# Mutating a minibinder against Vibrio RstB2

The target is the RstB2 protein from Vibrio.

Target sequence: MKYVLFGGFESADISSKNGKAYEMGHISVGVAPRSWSNATGSGKGYGYEAKKMDIVKSEALSKKMDNTPFPVLAEVSIEPHPEDPTQNVIVDFEVISSVFDVVQKAKSN

Starting binder sequence: QNRLARELGMSPESLYRMLERGLAATRRAFEESAARITSPAARAQARRRFERMMRRSEAGLRRLRALIQ

Computed backbone of the complex, before any changes:
């Protein structure tokens, strides 16, 4: 599934309930309007508002987040959460293009 | 032109505005989540990583803006 990724956040913390460490994180995503309607319906263009999607922290994902030049368009891999399969989480993404990707530079020779 | 704008079917100006709003919302989401971090050290580290990412993103937006005008 393709999303615009605006950036993300991850952290570790200590539960105040039981003193155990836990980790949290999310990536902010923009959802393109899904209306393929060429019909004369009311097209509303508010579909790029950022939504956060939870992640399961991993070293590979952490490194990818640190090295990605957000904002990007990316192919996102989503899986059920290992501890709550009714919740979906981002586990990986593959960058398609970034804000730094501009037209091929022309050299004057 | 800008490859991201072309792939999204947006004008460069519309893309810039959308990304600007998206980055603002991302900062807001960060601040809400960071308020839940109780360890000052963990919060500070999370903020340093987040701000580093945002500086790169804002530089990208400045480059996009320069190409628009």
């Amino acid at each position: 599934m393709k999303y615009v990724l605006f950036g993300g956040f991850e952290s570790a913390d200590i539960s105040s309930k039981n003193g155990k460490a836990y980790e949290m994180g999310h990536i902010s995503v923009g959802v393109a309007p899904r209306s393929w309607s060429n019909a004369t319906g009311s097209g509303k263009g508010y579909g790029y508002e950022a939504k956060k999607m939870d992640i399961v922290k991993s070293e590979a994902l952490s490194k990818k987040m640190d090295n990605t030049p957000f904002p990007v368009l990316a192919e996102v891999s989503i899986e059920p959460h290992p501890e709550d399969p009714t919740q979906n989480v981002i586990v990986d993404f593959e960058v398609i293009s970034s804000v730094f990707d501009v037209v091929q530079k022309a050299k004057s020779n | 032109q800008n490859r991201l704008a072309r792939e999204l079917g947006m004008s460069p100006e519309s893309l810039y505005r959308m990304l600007e709003r998206g980055l603002a919302a991302t900062r807001r989401a960060f601040e809400e989540s960071a308020a839940r971090i109780t360890s000052p050290a963990a919060r500070a580290q999370a903020r340093r990583r987040f701000e580093r990412m945002m500086r790169r993103s804002e530089a990208g937006l400045r480059r996009l803006r320069a190409l628009i005008q």

All structures and binding changes here are a computational model's predictions, and none has been measured.

## 1. Arg49→Glu

This mutant is predicted to bind about as well as the starting design, which remains the template. In the binder's third helix, Arg49 lies against the target's Glu10 and forms salt bridges with it and Asp66. Glutamate has the wrong charge for those partners and makes no lasting contact, while binder Ser33 gains a hydrogen bond to target His26. The salt bridges may be worth little because water competes for exposed charges.

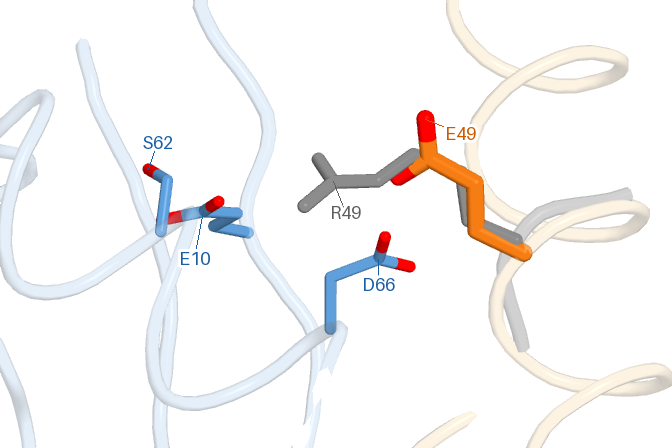
Arg49→Glu near target Glu10, Ser62 and Asp66, with the old side chain in gray, the new one in orange and target residues in blue. Here and below, any dashes link polar atoms that lie close in one sampled model; the text counts only contacts that most of the models share.

## 2. Glu7→Asp

Shortening this first-helix side chain gives a mutant that is predicted to bind better, and it becomes the template. Glu7 hydrogen bonds to target Ser97 and rests against target Leu73. Aspartate keeps the hydrogen bond but leaves Leu73, and binder Leu4 now also reaches target Val99. Possibly the shorter acid holds the same bond with less flexibility to give up, while letting the helix settle against the hydrophobic surface.

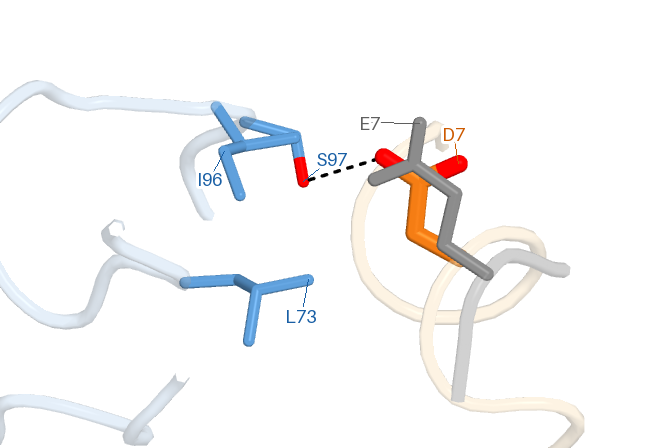
Glu7→Asp beside target Leu73, Ile96 and Ser97.

## 3. Arg63→Gln

The model sees little difference in binding, so the template stays. Arg63, in the third helix, leans on target Phe100, whereas the shorter glutamine only grazes Phe100 and Val102. Elsewhere, binder Met18 picks up target Val4. Arginine often sits well against an aromatic ring, but here that contact appears dispensable.

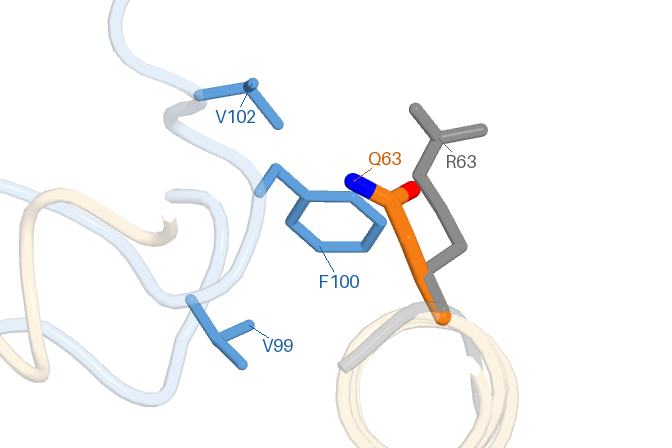
Arg63→Gln with target Val99, Phe100 and Val102.

## 4. Asp7→Leu, Arg28→Glu and Ala59→Arg

Together, these mutations make the binder less likely to bind, by the model, and none is kept. Leu7 touches target Leu73 but cannot make aspartate's hydrogen bond to target Ser97. Binder position 28 has no stable target contact with either charge, and position 59 just brushes target Phe100 before and after.

New contacts from binder Arg3, including a salt bridge to target Asp101, do not make up the difference. The lost Ser97 bond is a plausible cause, although the other mutations could contribute.

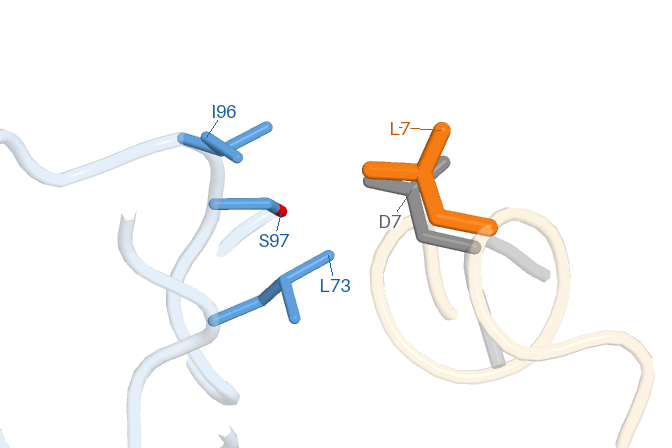
Asp7→Leu next to target Leu73, Ile96 and Ser97.

## 5. Leu8→Tyr, Leu19→Lys and Ala29→Ile

This mutant is predicted to bind far worse and is discarded. The model cannot place it reliably on the target, so only the old contacts offer clues. Binder Leu8 sits on target Val4 and Leu73, and binder Leu19 covers target Phe6, Pro71 and Val99. Ala29 hardly meets the target.

Lysine would bring a charge into a hydrophobic patch, and tyrosine might crowd a space suited to leucine. Either could be damaging, but no mutation is tested alone.

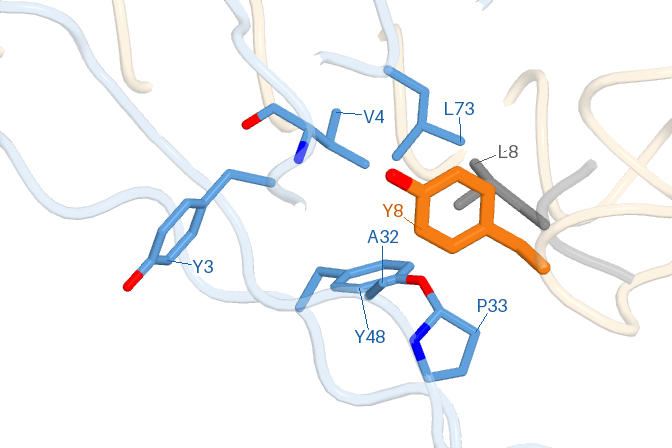
Leu8→Tyr, with the mutant overlaid on the template's pose, near target Val4, Tyr48 and Leu73.

## 6. Met53→Trp

Predicted binding is worse with tryptophan, so methionine stays. From the third helix, Met53 lies across target Gly7, Gly8 and Phe70. Glycines have no side chain, which lets a slim, flexible partner come close to the backbone.

Trp53 keeps Gly8 but trades Gly7 and Phe70 for target Glu10 and Met65, plus a hydrogen bond to Asp66. Binder Thr26 also loses Gly7, although binder Ile37 gains target Phe9. The rigid ring system probably spoils the close fit over the glycines.

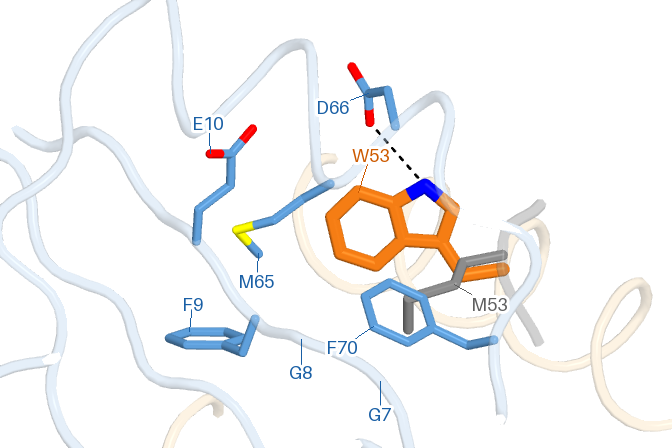
Met53→Trp among target Gly7, Gly8, Glu10, Met65, Asp66 and Phe70.

## 7. Gln1→Ser, Ala29→His and Glu58→Tyr

By the model, this triple mutant is more likely to bind, and all three mutations enter the template. Ser1 keeps glutamine's hydrogen bond to target Val103, which uses only backbone atoms. Position 58 makes no lasting target contact as either residue.

The visible change is in the second helix. Where Ala29 scarcely reached the target, His29 lies against target His26, Ala50, Lys51 and Lys52 and hydrogen bonds to Ser28, a sensible setting for a polar ring. Binder Glu32 gains a salt bridge to Lys52, and binder Ile37 and Ala46 meet target Phe9, while binder Thr38 loses its hydrogen bonding to target Asp13. This mutant alone cannot show which mutation matters.

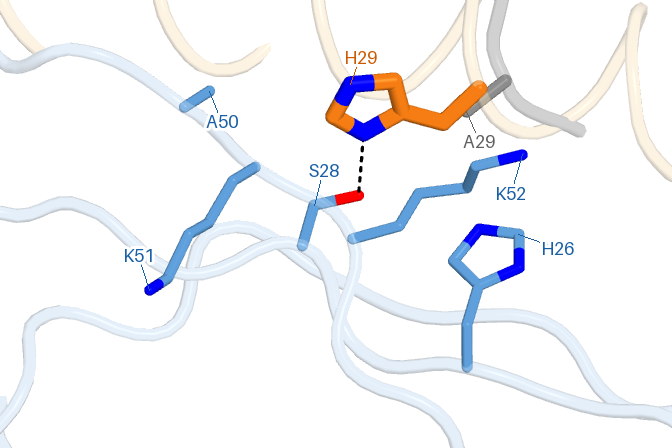
Ala29→His with target His26, Ser28, Ala50, Lys51 and Lys52.

## 8. Leu4→Phe, Leu19→Asn and Leu64→Ile

The combination is predicted to bind worse, leaving the template unchanged. Phe4 keeps leucine's contacts with target Leu73, Ser98 and Val99 and spreads onto Val4, Pro71 and Val72. Ile64 touches target Val99 just as leucine does. Asn19, however, holds only target Pro71, giving up Phe6 and Val99.

Binder Leu23 also loses Phe6, and the hydrogen bond from binder Asn2 to Val99 disappears. As in mutant 5, a polar residue at position 19 is a likely culprit, though Phe4 may also be too bulky.

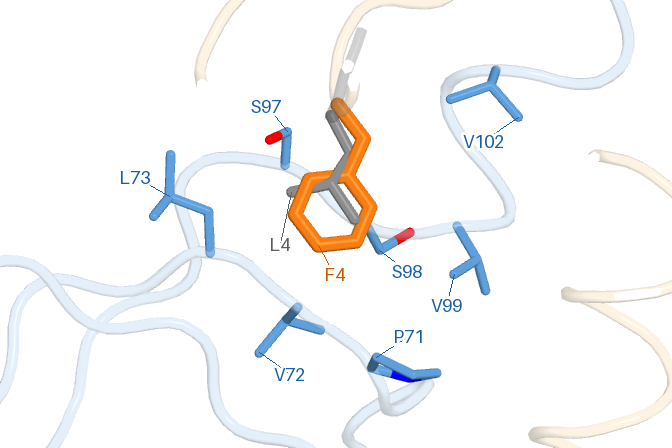
Leu4→Phe against target Pro71, Val72, Leu73, Ser98 and Val99.

## 9. Met18→Phe

This swap leaves predicted binding essentially unchanged and is not adopted. Met18, in the second helix, touches target Phe6 and Tyr48. Phenylalanine keeps Phe6 and exchanges Tyr48 for target Val4, and binder Arg49 gains a hydrogen bond to target Ser62. One hydrophobic contact seems to stand in for another.

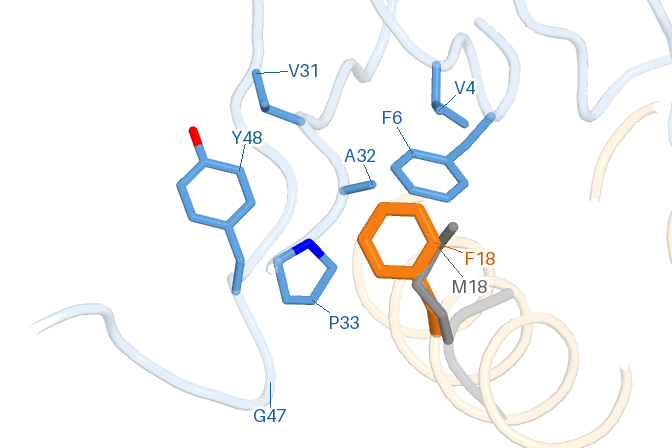
Met18→Phe near target Val4, Phe6 and Tyr48.

## 10. Arg3→Lys

Lysine is predicted to bind about as well as arginine, so the template keeps Arg3. Both lie along target Ser97, Asp101 and Val103 from the start of the first helix, and both make a main-chain hydrogen bond with Asp101. Lysine adds a hydrogen bond to the backbone of target Ile96 without evident benefit. Either long, basic side chain appears to serve.

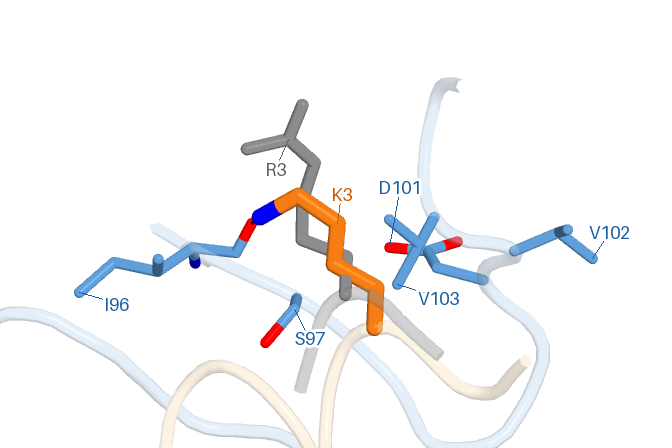
Arg3→Lys alongside target Ile96, Ser97, Asp101 and Val103.

## 11. Arg63→Phe

With phenylalanine here, the binder is less likely to bind, by the model, and the mutation is dropped. Phe63 keeps arginine's contact with target Phe100 and adds Val102, which looks like a good hydrophobic match. But binder Leu19 loses target Val99, binder Arg56 loses Phe100, and binder Leu61 loses target Pro71. Since glutamine is tolerated, the trouble is probably that the ring shifts the neighboring interface, more than that arginine is missed.

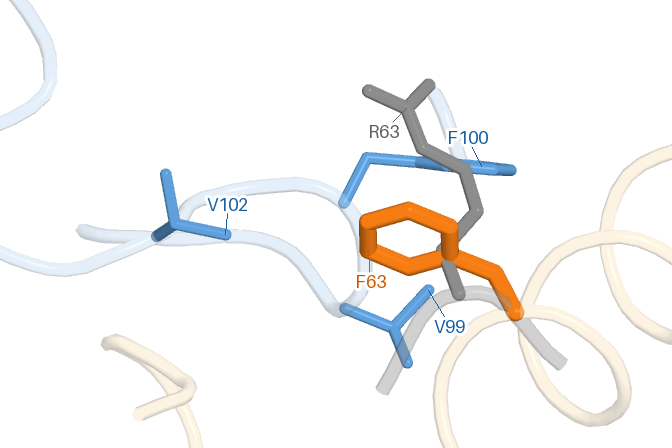
Arg63→Phe with target Val99, Phe100 and Val102.

## 12. Ser14→Ala

No real change in binding is predicted, and the template stands. Neither residue at this second-helix position keeps contact with the target. Alanine generally favors helices more than serine does, but any such benefit does not show here.

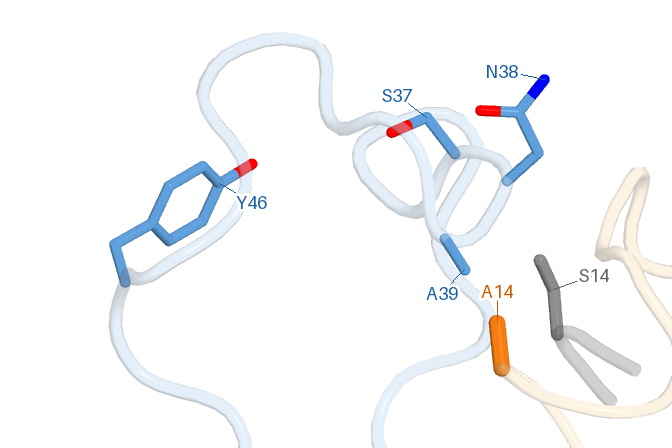
Ser14→Ala, with target Ser37, Asn38, Ala39 and Tyr46.

## 13. Ser33→Arg, Ala46→Tyr and Met53→Tyr

The model predicts that this mutant binds far worse, so it is set aside. Ser33 touches target Phe9 and hydrogen bonds to target His26. Arg33 keeps the bond but moves from Phe9 to target Met24, bringing its positive charge close to target Lys52. Tyr46 contacts Phe9, as alanine does.

Tyr53 behaves much like tryptophan, keeping target Gly8 and bonding to Asp66 while losing Gly7 and Phe70. Binder Thr26 again loses Gly7, and takes up a hydrogen bond to target Ser28 as binder His29 lets go of Ser28 and His26. Charge repulsion and poor fit over the glycines may add up, but their shares cannot be separated.

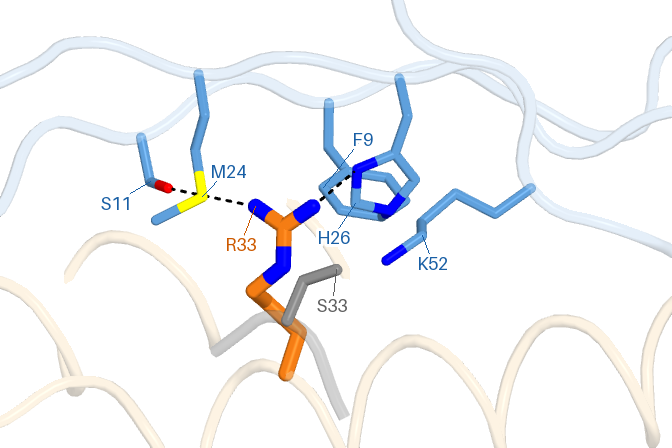
Ser33→Arg among target Phe9, Met24, His26 and Lys52.

## 14. His29→Ala

Restoring alanine gives about the same predicted binding, and the template keeps histidine. Of histidine's target partners, Ala29 retains only Lys52. The salt bridge from binder Glu32 goes, as do the contacts of binder Ile37 and Ala46 with target Phe9, while binder Arg49 gains a hydrogen bond to target Ser62.

So His29, for all its contacts, is not shown to be the source of mutant 7's gain. Ser1 or Tyr58 may contribute, but their contacts do not explain how.

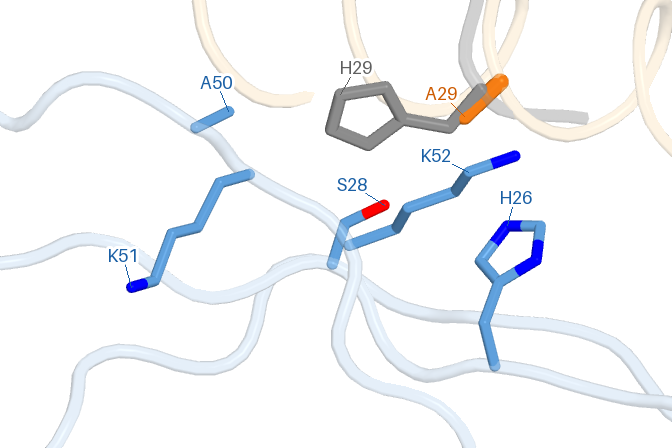
His29→Ala facing target His26, Ser28, Ala50, Lys51 and Lys52.

## 15. His29→Ser

Serine, too, is predicted to bind about as well as histidine, and the template is retained. Ser29 only skims target His26, Ser28 and Lys52, and binder Thr26 takes over hydrogen bonding to Ser28. Binder Glu32 loses its salt bridge, binder Ser33 loses its bond to His26, and binder Arg36 ends up near the similarly charged Lys52. This part of the interface apparently can rearrange at little cost.

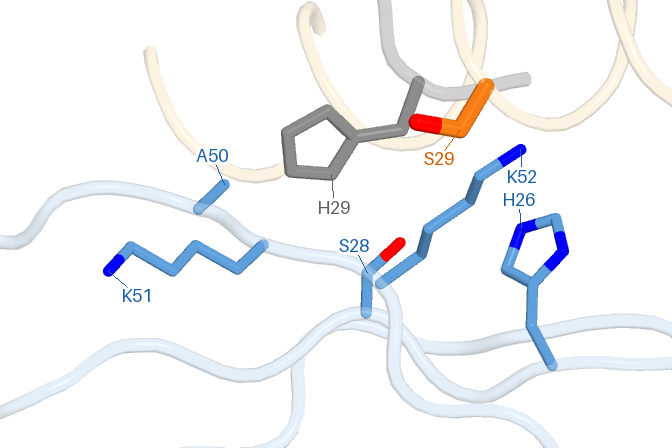
His29→Ser facing target His26, Ser28, Ala50, Lys51 and Lys52.

## 16. Phe30→Glu, Arg36→Gln and Leu64→Phe

This mutant is predicted to bind worse and is not carried forward. Glu30 still touches target Phe9, but replaces an aromatic partner with a charged one. Position 36 stays marginal, brushing target Asp13 instead of Met24, and Phe64 keeps leucine's contact with target Val99.

Binder Arg56 and Leu61 lose target Phe100 and Pro71, as they do with Phe63, and binder Arg49 comes near target Lys57, another positive charge. Poorer cover for Phe9 and extra bulk in the third helix are both plausible causes.

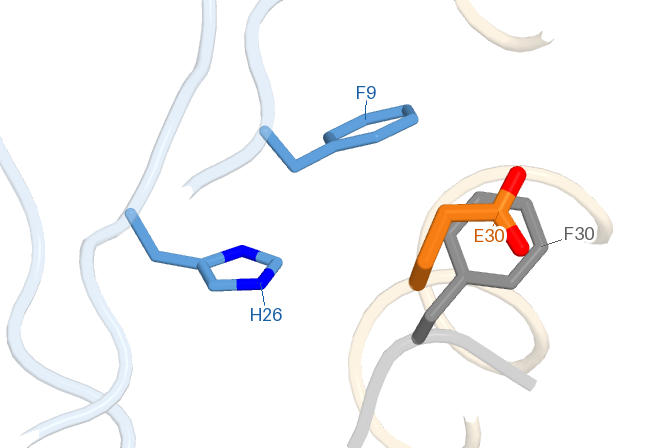
Phe30→Glu beside target Phe9 and His26.

## The final design

The best design is mutant 7, which carries Gln1→Ser, Glu7→Asp, Ala29→His and Glu58→Tyr. It is predicted to bind far better than the starting design, and the model is confident of its interface.

Final binder sequence: SNRLARDLGMSPESLYRMLERGLAATRRHFEESAARITSPAARAQARRRFERMMRRSYAGLRRLRALIQ

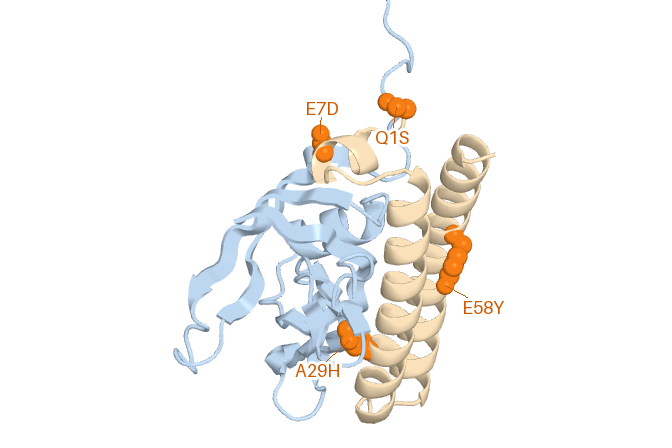
The final complex, with the target in pale blue, the binder in pale orange and side chains that differ from the start as orange spheres.

## What RstB2 wants from a binder

The predictions favor aliphatic side chains at binder positions 4, 8, 19, 23, 61 and 64, covering target Val4, Phe6, Pro71, Leu73 and Val99. They favor slim, flexible Met53 over target Gly7, Gly8 and Phe70, and Phe30 with a small residue at position 33 against target Phe9. Of these, only Met53 is tested alone.

Among polar contacts, the clearest preference is for Asp7, a short acid that hydrogen bonds to target Ser97. The binder's first three residues also hold the target backbone between Val99 and Val103. There is room to vary positions 3, 14, 18, 29 and 49, and position 63 accepts arginine or glutamine.

The model disfavors large aromatics at positions 53 and 63, even when they bring new contacts. On the weaker evidence of combined mutations, also avoid polar or charged residues at positions 19 and 30, leucine at position 7, and a positive charge at position 33 near target Lys52.